The target was a bacterial protein of the Dopa 4,5-dioxygenase family.

Target sequence: MSPEDIREYHAHIYYDAETQRAAAELRAALAERFDVALGRWRDEPVGPHPKAMYQVAFTPELFAEFVPWLMLNRRGLTILVHPDTGQDVPDHEDHPLWLGEKLDLDIEKLRAFARA

Starting nanobody (VHH), numbered sequentially along the chain: QVQLQESGGGSVQPGGSLTLSCAASGYTDSNYAMGWFRQAPGKENEGVAAITAKGRYTTYADSVKGRFTISRDNAKDTVYLRMNSLKPEDTAIYYCASVWGIRLGTDTAGYWGQGTQVTVSS

The two are predicted to dock like this:
């Protein structure tokens, strides 16, 4: 698979009760600065994600600007960046880019969705 | 709550043109990316086009590329789908939706409009 086949990337910004304000400030800042697609606040774990988070979908054209900006402005939050290749398991298991602490994703939950 | 209302549907002959509008109302705390989806008789709902929150990036299904154009006017809270060179296979109910991704999957949709019918026949 070529990088040219990637149509979008996802960034997941993880938070908990103590960091929710930092996550809200980051969300407002990135939405003001970049032209992205924001997902909902997910206050309970969903899918493979072990913590609360929200998703930001962005185009490959933004990668070189957006990802360094996240590195500098993440406010100590853990962020998962991965491509959307159409294959959820490899996207999360083989192709992650972690900013901050690497979390233990529930990959088996993704495999269960693929078999169903 | 955000409400989305489509308009501009109707009947046209093959080769004709229509422009669909999607007016957003209600309170939101941020601009959202938007998409157009369609469901033809006996078929599953499919993504047609998507546009990012500020309008800079767009995605199109291969079947409509070069014929359809998505655009937005954020001062009017309105998203448009200009459809040119219409074909009978474009006959469907067209829905606008807020989206959290621009890859045209229906799984990316959050808020949906109620739909507007487009019929292309002689």
């Amino acid at each position: 698979m070529s990088p040219e086949d990637i149509r979008e990337y996802h960034a997941h910004i993880y938070y908990d009760a103590e960091t929710q304000r930092a996550a809200a400030e980051l969300r407002a800042a990135l939405a003001e600065r970049f032209d992205v697609a924001l997902g909902r606040w997910r206050d309970e774990p969903v899918g493979p994600h072990p913590k609360a988070m929200y998703q930001v979908a962005f185009t490959p054209e933004l990668f070189a600007e957006f990802v360094p900006w996240l590195m500098l402005n993440r406010r100590g939050l853990t962020i998962l960046v991965h491509p959307d290749t159409g294959q959820d398991v490899p996207d999360h298991e083989d192709h992650p880019l972690w900013l901050g602490e690497k979390l233990d994703l529930d990959i088996e939950k993704l495999r269960a969705f693929a078999r169903a | 709550q955000v409400q989305l209302q489509e308009s501009g549907g109707g009947s046209v002959q093959p080769g004709g043109s229509l422009t669909l509008s999607c007016a957003a109302s209600g309170y939101t705390d941020s601009n959202y990316a938007m998409g157009w989806f369609r469901q033809a008789p006996g078929k599953e709902n499919e993504g047609v086009a998507a546009i990012t929150a500020k309008g800079r990036y767009t995605t199109y299904a291969d079947s409509v590329k070069g014929r359809f154009t998505i655009s937005r006017d954020n001062a009017k809270d309105t998203v448009y789908l200009r459809m040119n060179s219409l074909k009978p296979e474009d006959t469907a109910i067209y829905y606008c939706a807020s989206v959290w991704g621009i890859r045209l999957g229906t799984d990316t949709a959050g808020y949906w409009g109620q739909g507007t019918q487009v019929t292309v026949s002689s």

All structures and binding effects described here were computed from models, not measured.

Variant I102L/R103N gave a predicted affinity gain over the starting design. Both positions lie in the binder's CDR3. R103 had packed against the target's E8 and D84 and formed salt bridges with them, whereas N103 hydrogen-bonded to D84. Both positions kept their backbone hydrogen bonds to E8. A compact polar side chain may have served this acidic patch as well as a long charged one, but neither mutation was tested alone. The pair was carried forward.

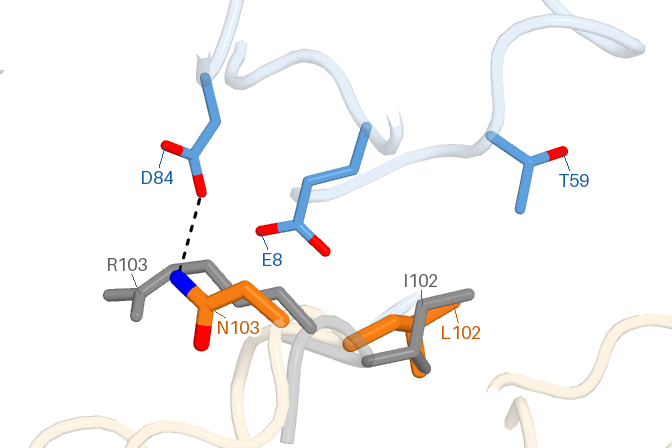
I102L/R103N beside the target's E8, T59 and D84, with old side chains in gray, new ones in orange and target residues in blue. Throughout, dashed lines are the polar contacts of just the one model drawn; the description keeps to bonds found in a majority of the models.

G55S probably left the binder holding the target more tightly, according to the prediction. This CDR2 position made a backbone hydrogen bond to the target's D35 as either glycine or serine. Elsewhere, N103 lost its backbone bond to E8, while in CDR1, S30 gained a hydrogen bond to the target's R27 and Y32 packed against its L38. Serine is less flexible than glycine and may have steadied the loop with little added bulk. The mutation was kept.

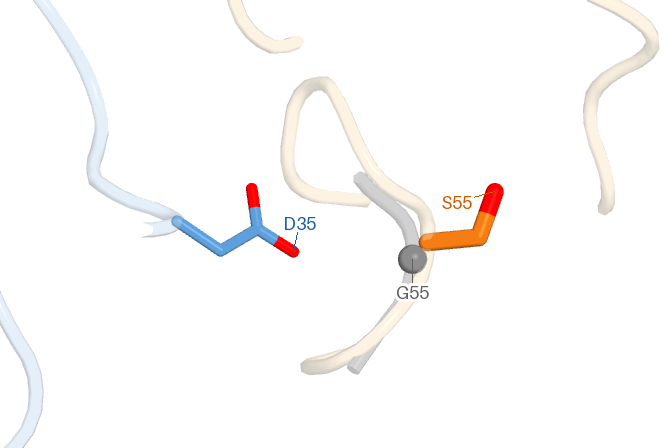
G55S next to the target's D35.

Consider Y111R, in CDR3. Relative to the best design so far, the predicted affinity was lowered. Y111 had rested against the target's R40, but arginine found no lasting contact. The binder's D29 and S30 also lost their hydrogen bonds to the target's W41 and R27, although N103 regained its backbone bond to E8. An aromatic ring can lie against an arginine side chain, and swapping it for another positive charge likely forfeited that fit. Y111 stayed.

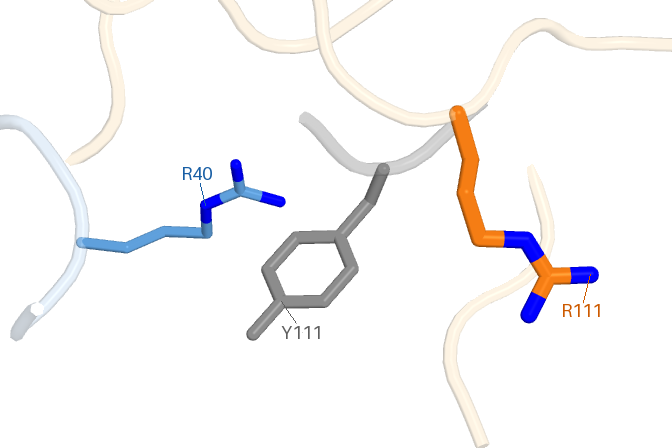
Y111R and the target's R40.

Variant D29G/K54S brought a large predicted loss of affinity. In CDR1, D29 had hydrogen-bonded to the target's W41. In CDR2, K54 had bonded to the backbone of the target's A31 and E32, at the end of a helix, and had packed against D35 while bonding to it through its own backbone. The variant could not be placed reliably on the target, so its contacts were unknown. Removing both side chains plausibly cost important anchors, though the blame could not be divided. Both mutations were discarded.

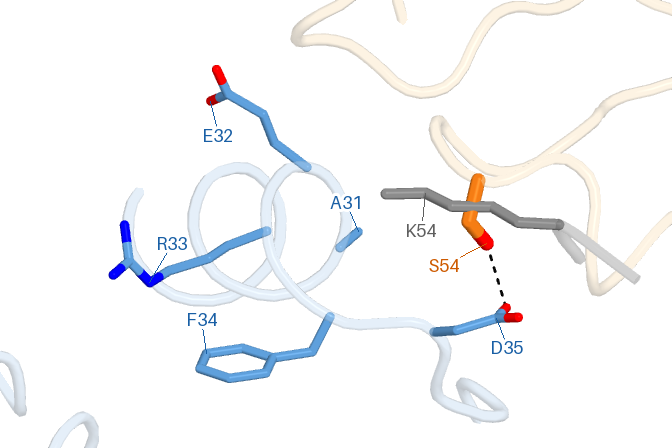
K54S with the target's A31, E32, R33, F34 and D35.

In the model, S55N probably left the binder holding the target far less tightly. The backbone bond from position 55 to the target's D35 survived, and N103 regained its backbone bond to E8. However, the CDR1 residues D29, S30 and Y32 lost their contacts with the target's W41, R27 and L38. Since serine had improved on glycine, this position seemed to accept a small side chain, while the larger amide may have disturbed how the binder sat. S55 was retained.

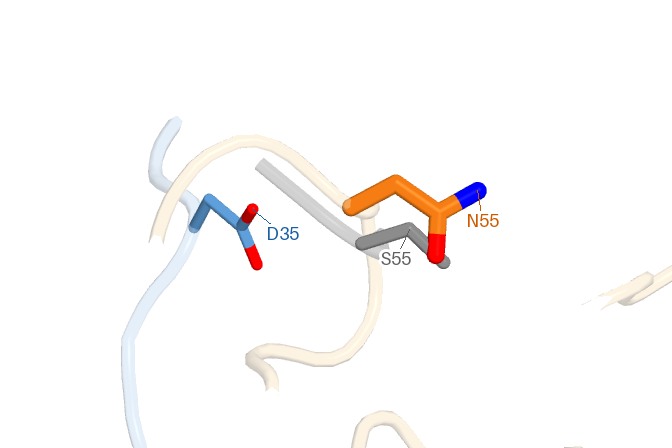
S55N next to the target's D35.

Consider K54R. Against the best design so far, the computed affinity fell sharply. Arginine preserved the lysine's contacts with the target's A31, E32 and D35 and added a hydrogen bond to the backbone of F34. Yet D29, S30 and Y32 again lost their hold on W41, R27 and L38. The bulkier tip of arginine may have been accommodated only at the expense of CDR1, a reminder that a locally richer contact can accompany a poorer interface overall. Lysine remained.

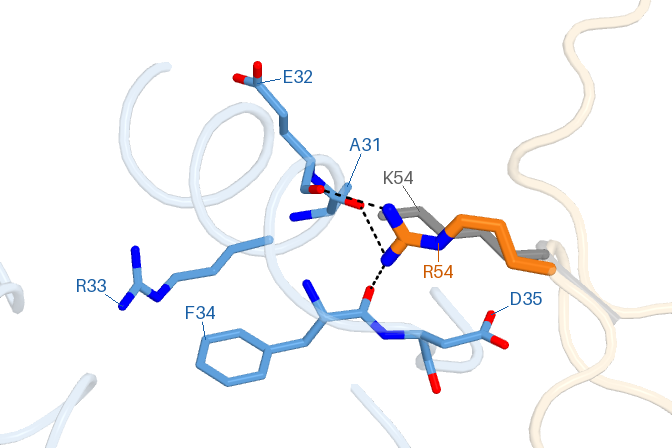
K54R with the target's A31, E32, R33, F34 and D35.

Variant Y57F came out at about parity in predicted affinity. In CDR2, Y57 had packed against the target's D35, T59 and L62. Phenylalanine did the same and also touched E61. The two residues differ only by a hydroxyl, so the ring appeared to do most of the work on this partly nonpolar surface. With no clear advantage to the change, Y57 stayed in place.

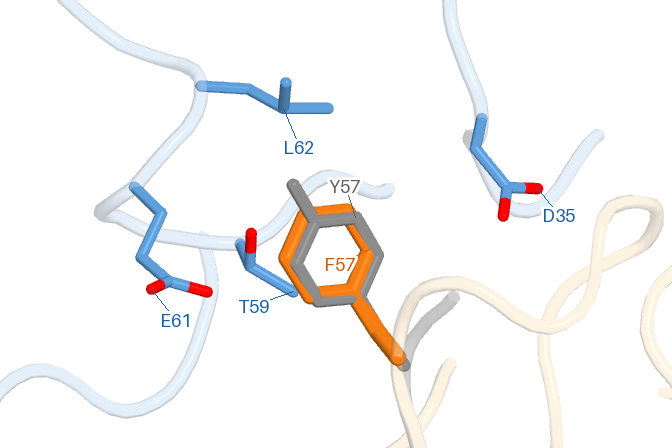
Y57F among the target's D35, T59, E61 and L62.

S30D/N103I was predicted to leave the binder holding the target less tightly. In CDR1, the hydrogen bond from S30 to the target's R27 became a salt bridge, while neighbouring D29 lost its bond to W41. In CDR3, isoleucine packed against the target's R7, E8 and D84 but could not reproduce the asparagine's hydrogen bond to D84. Covering charged groups with a nonpolar side chain may have been costly, although either mutation could have caused the decline. Neither was kept.

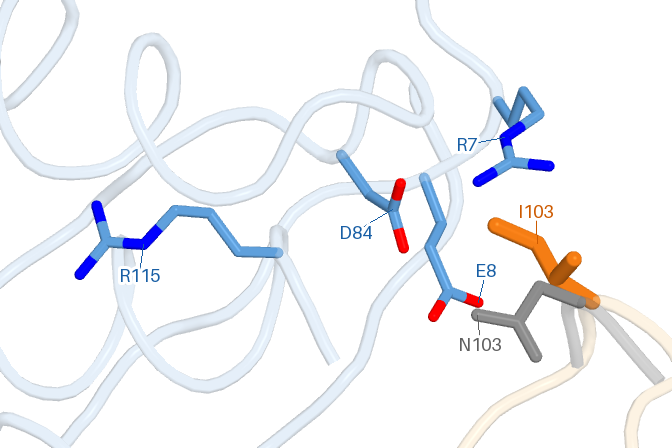
N103I near the target's R7, E8, D84 and R115.

Consider V99A, in CDR3. The expected affinity dropped far below that of the best design so far. Both valine and alanine only grazed the target's A37 and L38, so the contacts did not explain the result. Valine may have supported the shape of the loop from within the binder, a role that would make it important despite its slight contact with the target. V99 was retained.

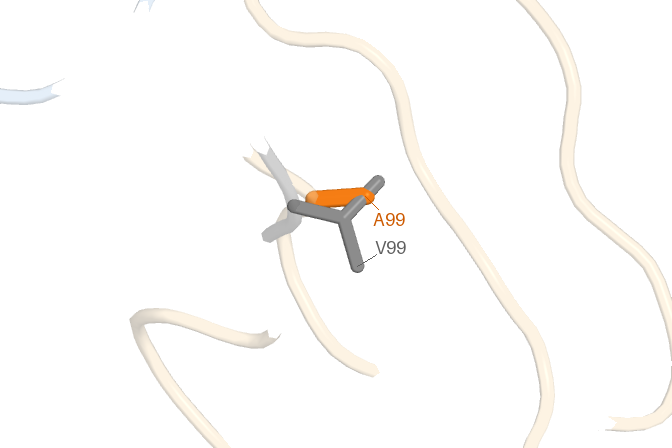
V99A, with no target residue close enough to be drawn.

Variant Y111E gave a predicted affinity loss. Glutamate still packed against the target's R40 and added a salt bridge to it, but D29 and S30 lost their hydrogen bonds to W41 and R27. Both a positive and a negative replacement had now fared worse than tyrosine. This suggested that the broad ring was worth more here than charge pairing, perhaps because water competes well with salt bridges at a protein surface. The mutation was dropped.

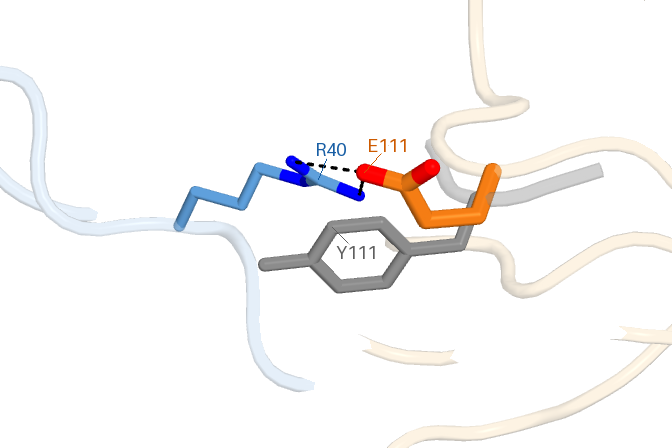
Y111E and the target's R40.

Y57R probably left the binder holding the target much less tightly, by the model's estimate. It removed the ring that had lain against the target's D35, T59 and L62, and no dependable bound arrangement emerged from which to read new contacts. Given that phenylalanine had been tolerated, the likely problem was the loss of flat aromatic packing, which a flexible charged chain could not replace even with acidic residues nearby. Y57 was kept.

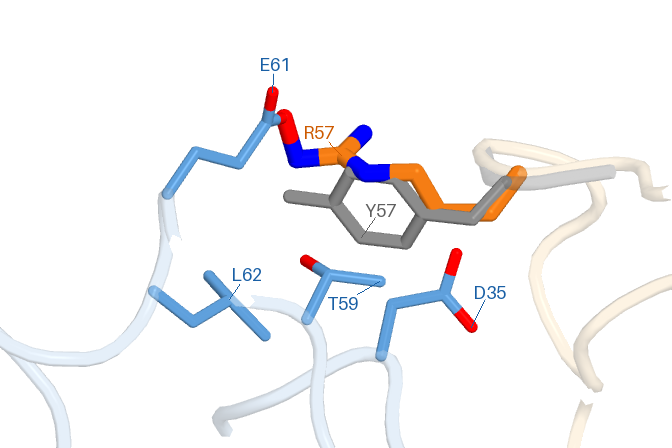
Y57R among the target's D35, T59, E61 and L62.

Consider G101S, in CDR3. Relative to the best design so far, the predicted affinity was raised. Glycine had only brushed the target's E8, A37 and A57. Serine formed a hydrogen bond to E8, and its neighbour W100 gained packing against the target's Q55. A small hydroxyl-bearing side chain seemed able to reach the acidic strand residue without crowding the site, and it may also have restrained the loop. G101S was carried forward.

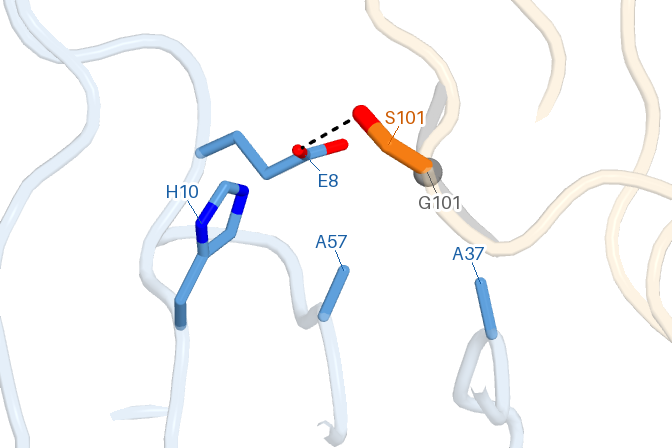
G101S with the target's E8, H10, A37 and A57.

Variant W100P yielded a predicted gain in affinity. In CDR3, tryptophan had packed against the target's G39 and Q55 and made a backbone hydrogen bond to Q55. Proline gave up the packing and kept the bond, so added contact could not account for the improvement. Proline restricts the backbone, and it may have held the loop in a shape suited to binding, making the large ring dispensable. This variant became the best design so far.

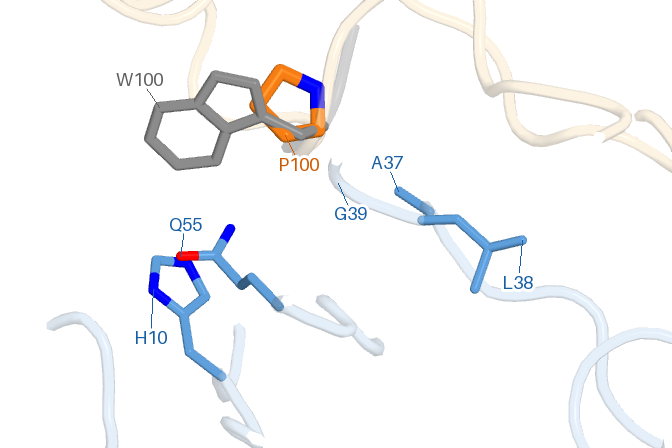
W100P with the target's H10, A37, L38, G39 and Q55.

A53R was predicted to leave the binder holding the target far less tightly. This CDR2 position kept its backbone bond to the target's D35, and arginine added a hydrogen bond to the backbone of A31. Meanwhile, S30 and Y32 both lost hydrogen bonds to the target's R27, and Y32 came away from L38. As with K54R, a larger CDR2 side chain gained a bond while CDR1 lost its grip, possibly because the extra bulk interfered with the close approach of both loops. A53 stayed.

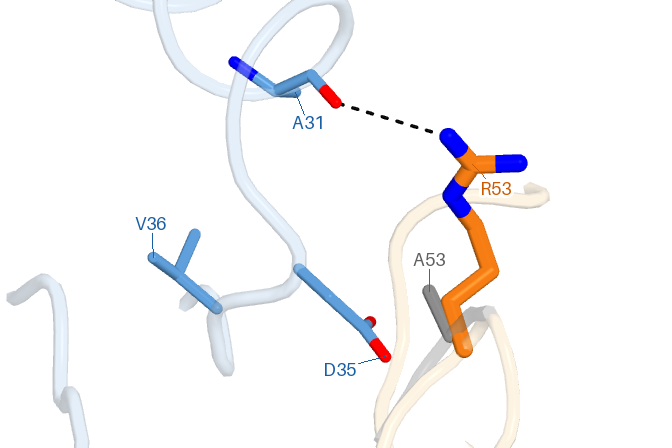
A53R beside the target's A31, D35 and V36.

Consider R56H/S101I. The modelled affinity was much lower than for the best design so far. In CDR2, histidine kept the arginine's packing and backbone bond to the target's D35 and added another hydrogen bond to it. In CDR3, S101 had only skimmed the target's E8, H10, A37, Q55 and A57 since proline arrived beside it, and isoleucine did no more. The binder's D29 gained a salt bridge to R27 and N103 a backbone bond to E8, but S30 and Y32 lost their bonds to R27. Isoleucine may have been too bulky, though its effect could not be separated from that of R56H. Both were set aside.

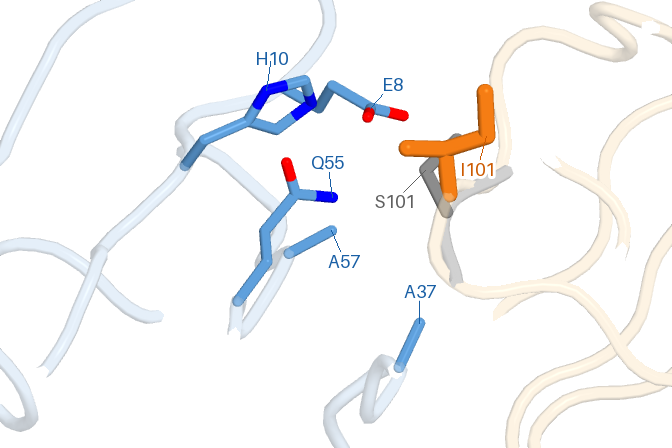
S101I with the target's E8, H10, A37, Q55 and A57.

Variant Y57E showed a large loss in predicted affinity. In the best design so far, tyrosine packed against the target's D35, T59, E61 and L62 and hydrogen-bonded to E61. Glutamate retained only the packing on the target's T59 and put its negative charge close to that of E61. The binder shifted, breaking the bonds from S30 to R27, from K54 to the E32 backbone and from S55 to D35. Charge repulsion likely compounded the loss of the ring, and the mutation was rejected.

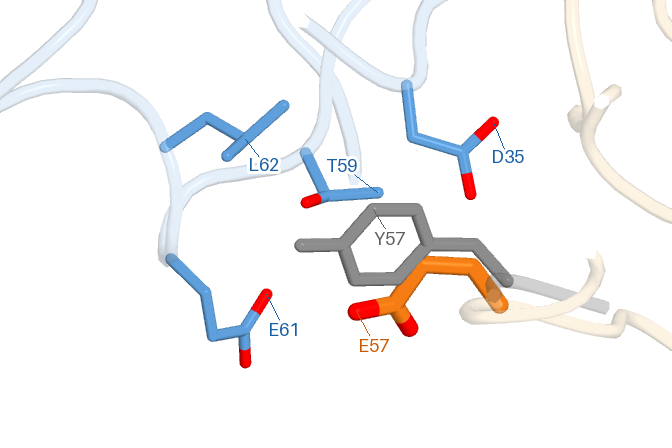
Y57E among the target's D35, T59, E61 and L62.

The prediction was that T59L/S101N probably left the binder holding the target much less tightly. The binder's position 59, in CDR2, made no persistent contact as threonine or leucine. N101 lightly touched the same target residues as serine, while S30 and Y32 lost their bonds to R27. The contacts at the mutated positions offered no explanation. Both larger replacements for S101 had now appeared in much poorer variants, consistent with limited room there, but each had come with another mutation. Neither change was adopted.

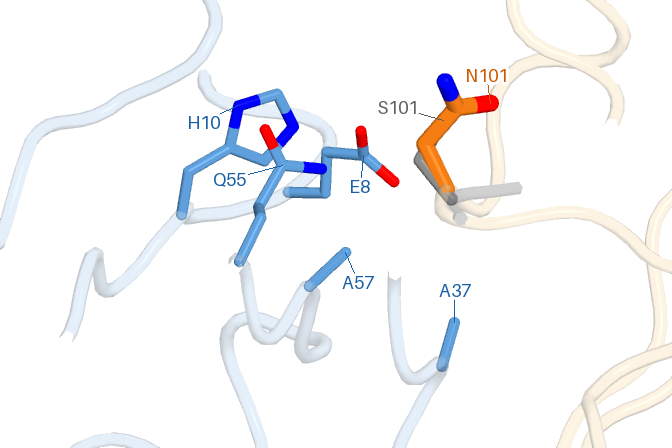
S101N with the target's E8, H10, A37, Q55 and A57.

Consider D107R, in CDR3. Compared with the best design so far, the predicted affinity was essentially neither raised nor lowered. Aspartate had made only glancing contact with the target's F113, and arginine had no steady partner. That a full charge reversal mattered so little suggested a position at the fringe of the interface. D107 was left as it was.

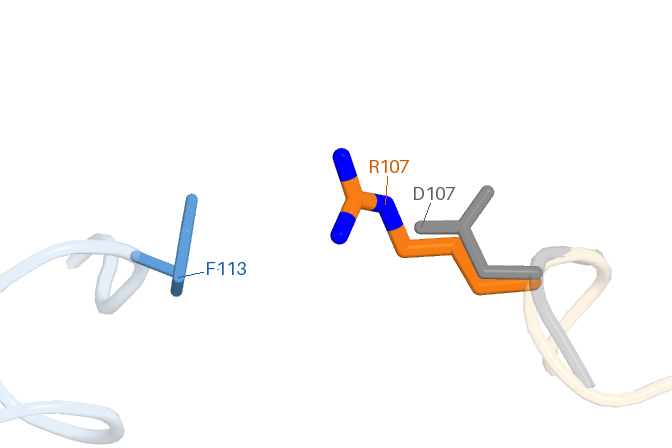
D107R and the target's F113.

Variant T59E gave a predicted loss of affinity. The binder's T59 had had no stable contact with the target, whereas glutamate formed a salt bridge with the target's R7. At the same time, S30 and Y32 lost their bonds to R27, and Y32 its packing on L38. The new charge pair apparently did not make up for the weakened CDR1 contacts, and threonine was retained.

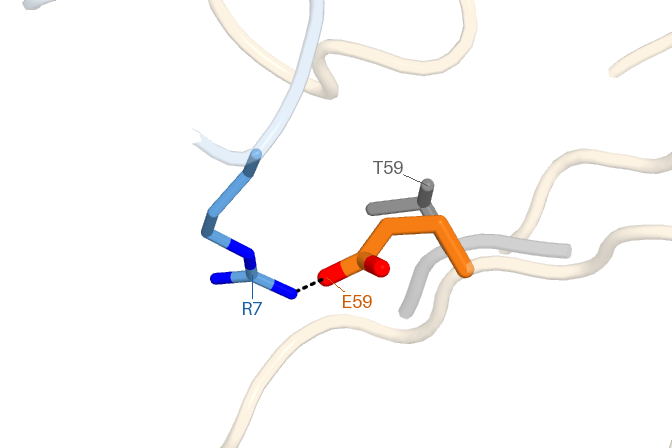
The binder's T59E and the target's R7.

The best design overall combined G55S, W100P, G101S, I102L and R103N. Its predicted affinity was far better than that of the starting design, and its interface was modelled with confidence.

Final sequence: QVQLQESGGGSVQPGGSLTLSCAASGYTDSNYAMGWFRQAPGKENEGVAAITAKSRYTTYADSVKGRFTISRDNAKDTVYLRMNSLKPEDTAIYYCASVPSLNLGTDTAGYWGQGTQVTVSS

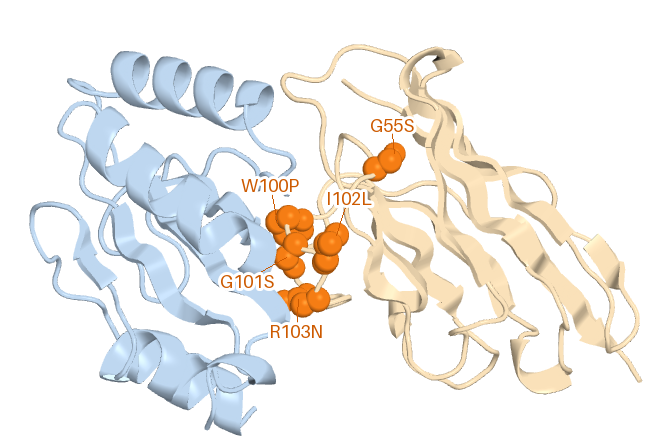
The whole final complex, with the target in pale blue, the binder in pale orange and the side chains that differ from the start as orange spheres.

For this target, the predictions favored a CDR2 wrapped closely around the target's D35, with hydrogen bonds from T52 and the backbone of residues 53 to 56. That loop did best with small residues at 53 and 55, lysine at 54 reaching the backbone of the target's A31 and E32, and an aromatic ring at 57 against the target's T59, E61 and L62. In CDR1, they favored preserving the contacts of D29 with the target's W41, S30 with R27, Y32 with R27, L38 and R40, and A33 with A37.

In CDR3, the predictions favored valine at 99, proline at 100 with its backbone bonded to the target's Q55, and a small serine at 101. L102 and N103, adopted as a pair, bonded to the target's E8 and D84, and tyrosine at 111 suited its R40. The changes to avoid were extra bulk at 53 to 55, charged replacements for the rings at 57 and 111, trimming V99 and, less certainly, enlarging S101. New hydrogen bonds and salt bridges repeatedly failed to improve predicted affinity when existing CDR1 contacts were lost along the way.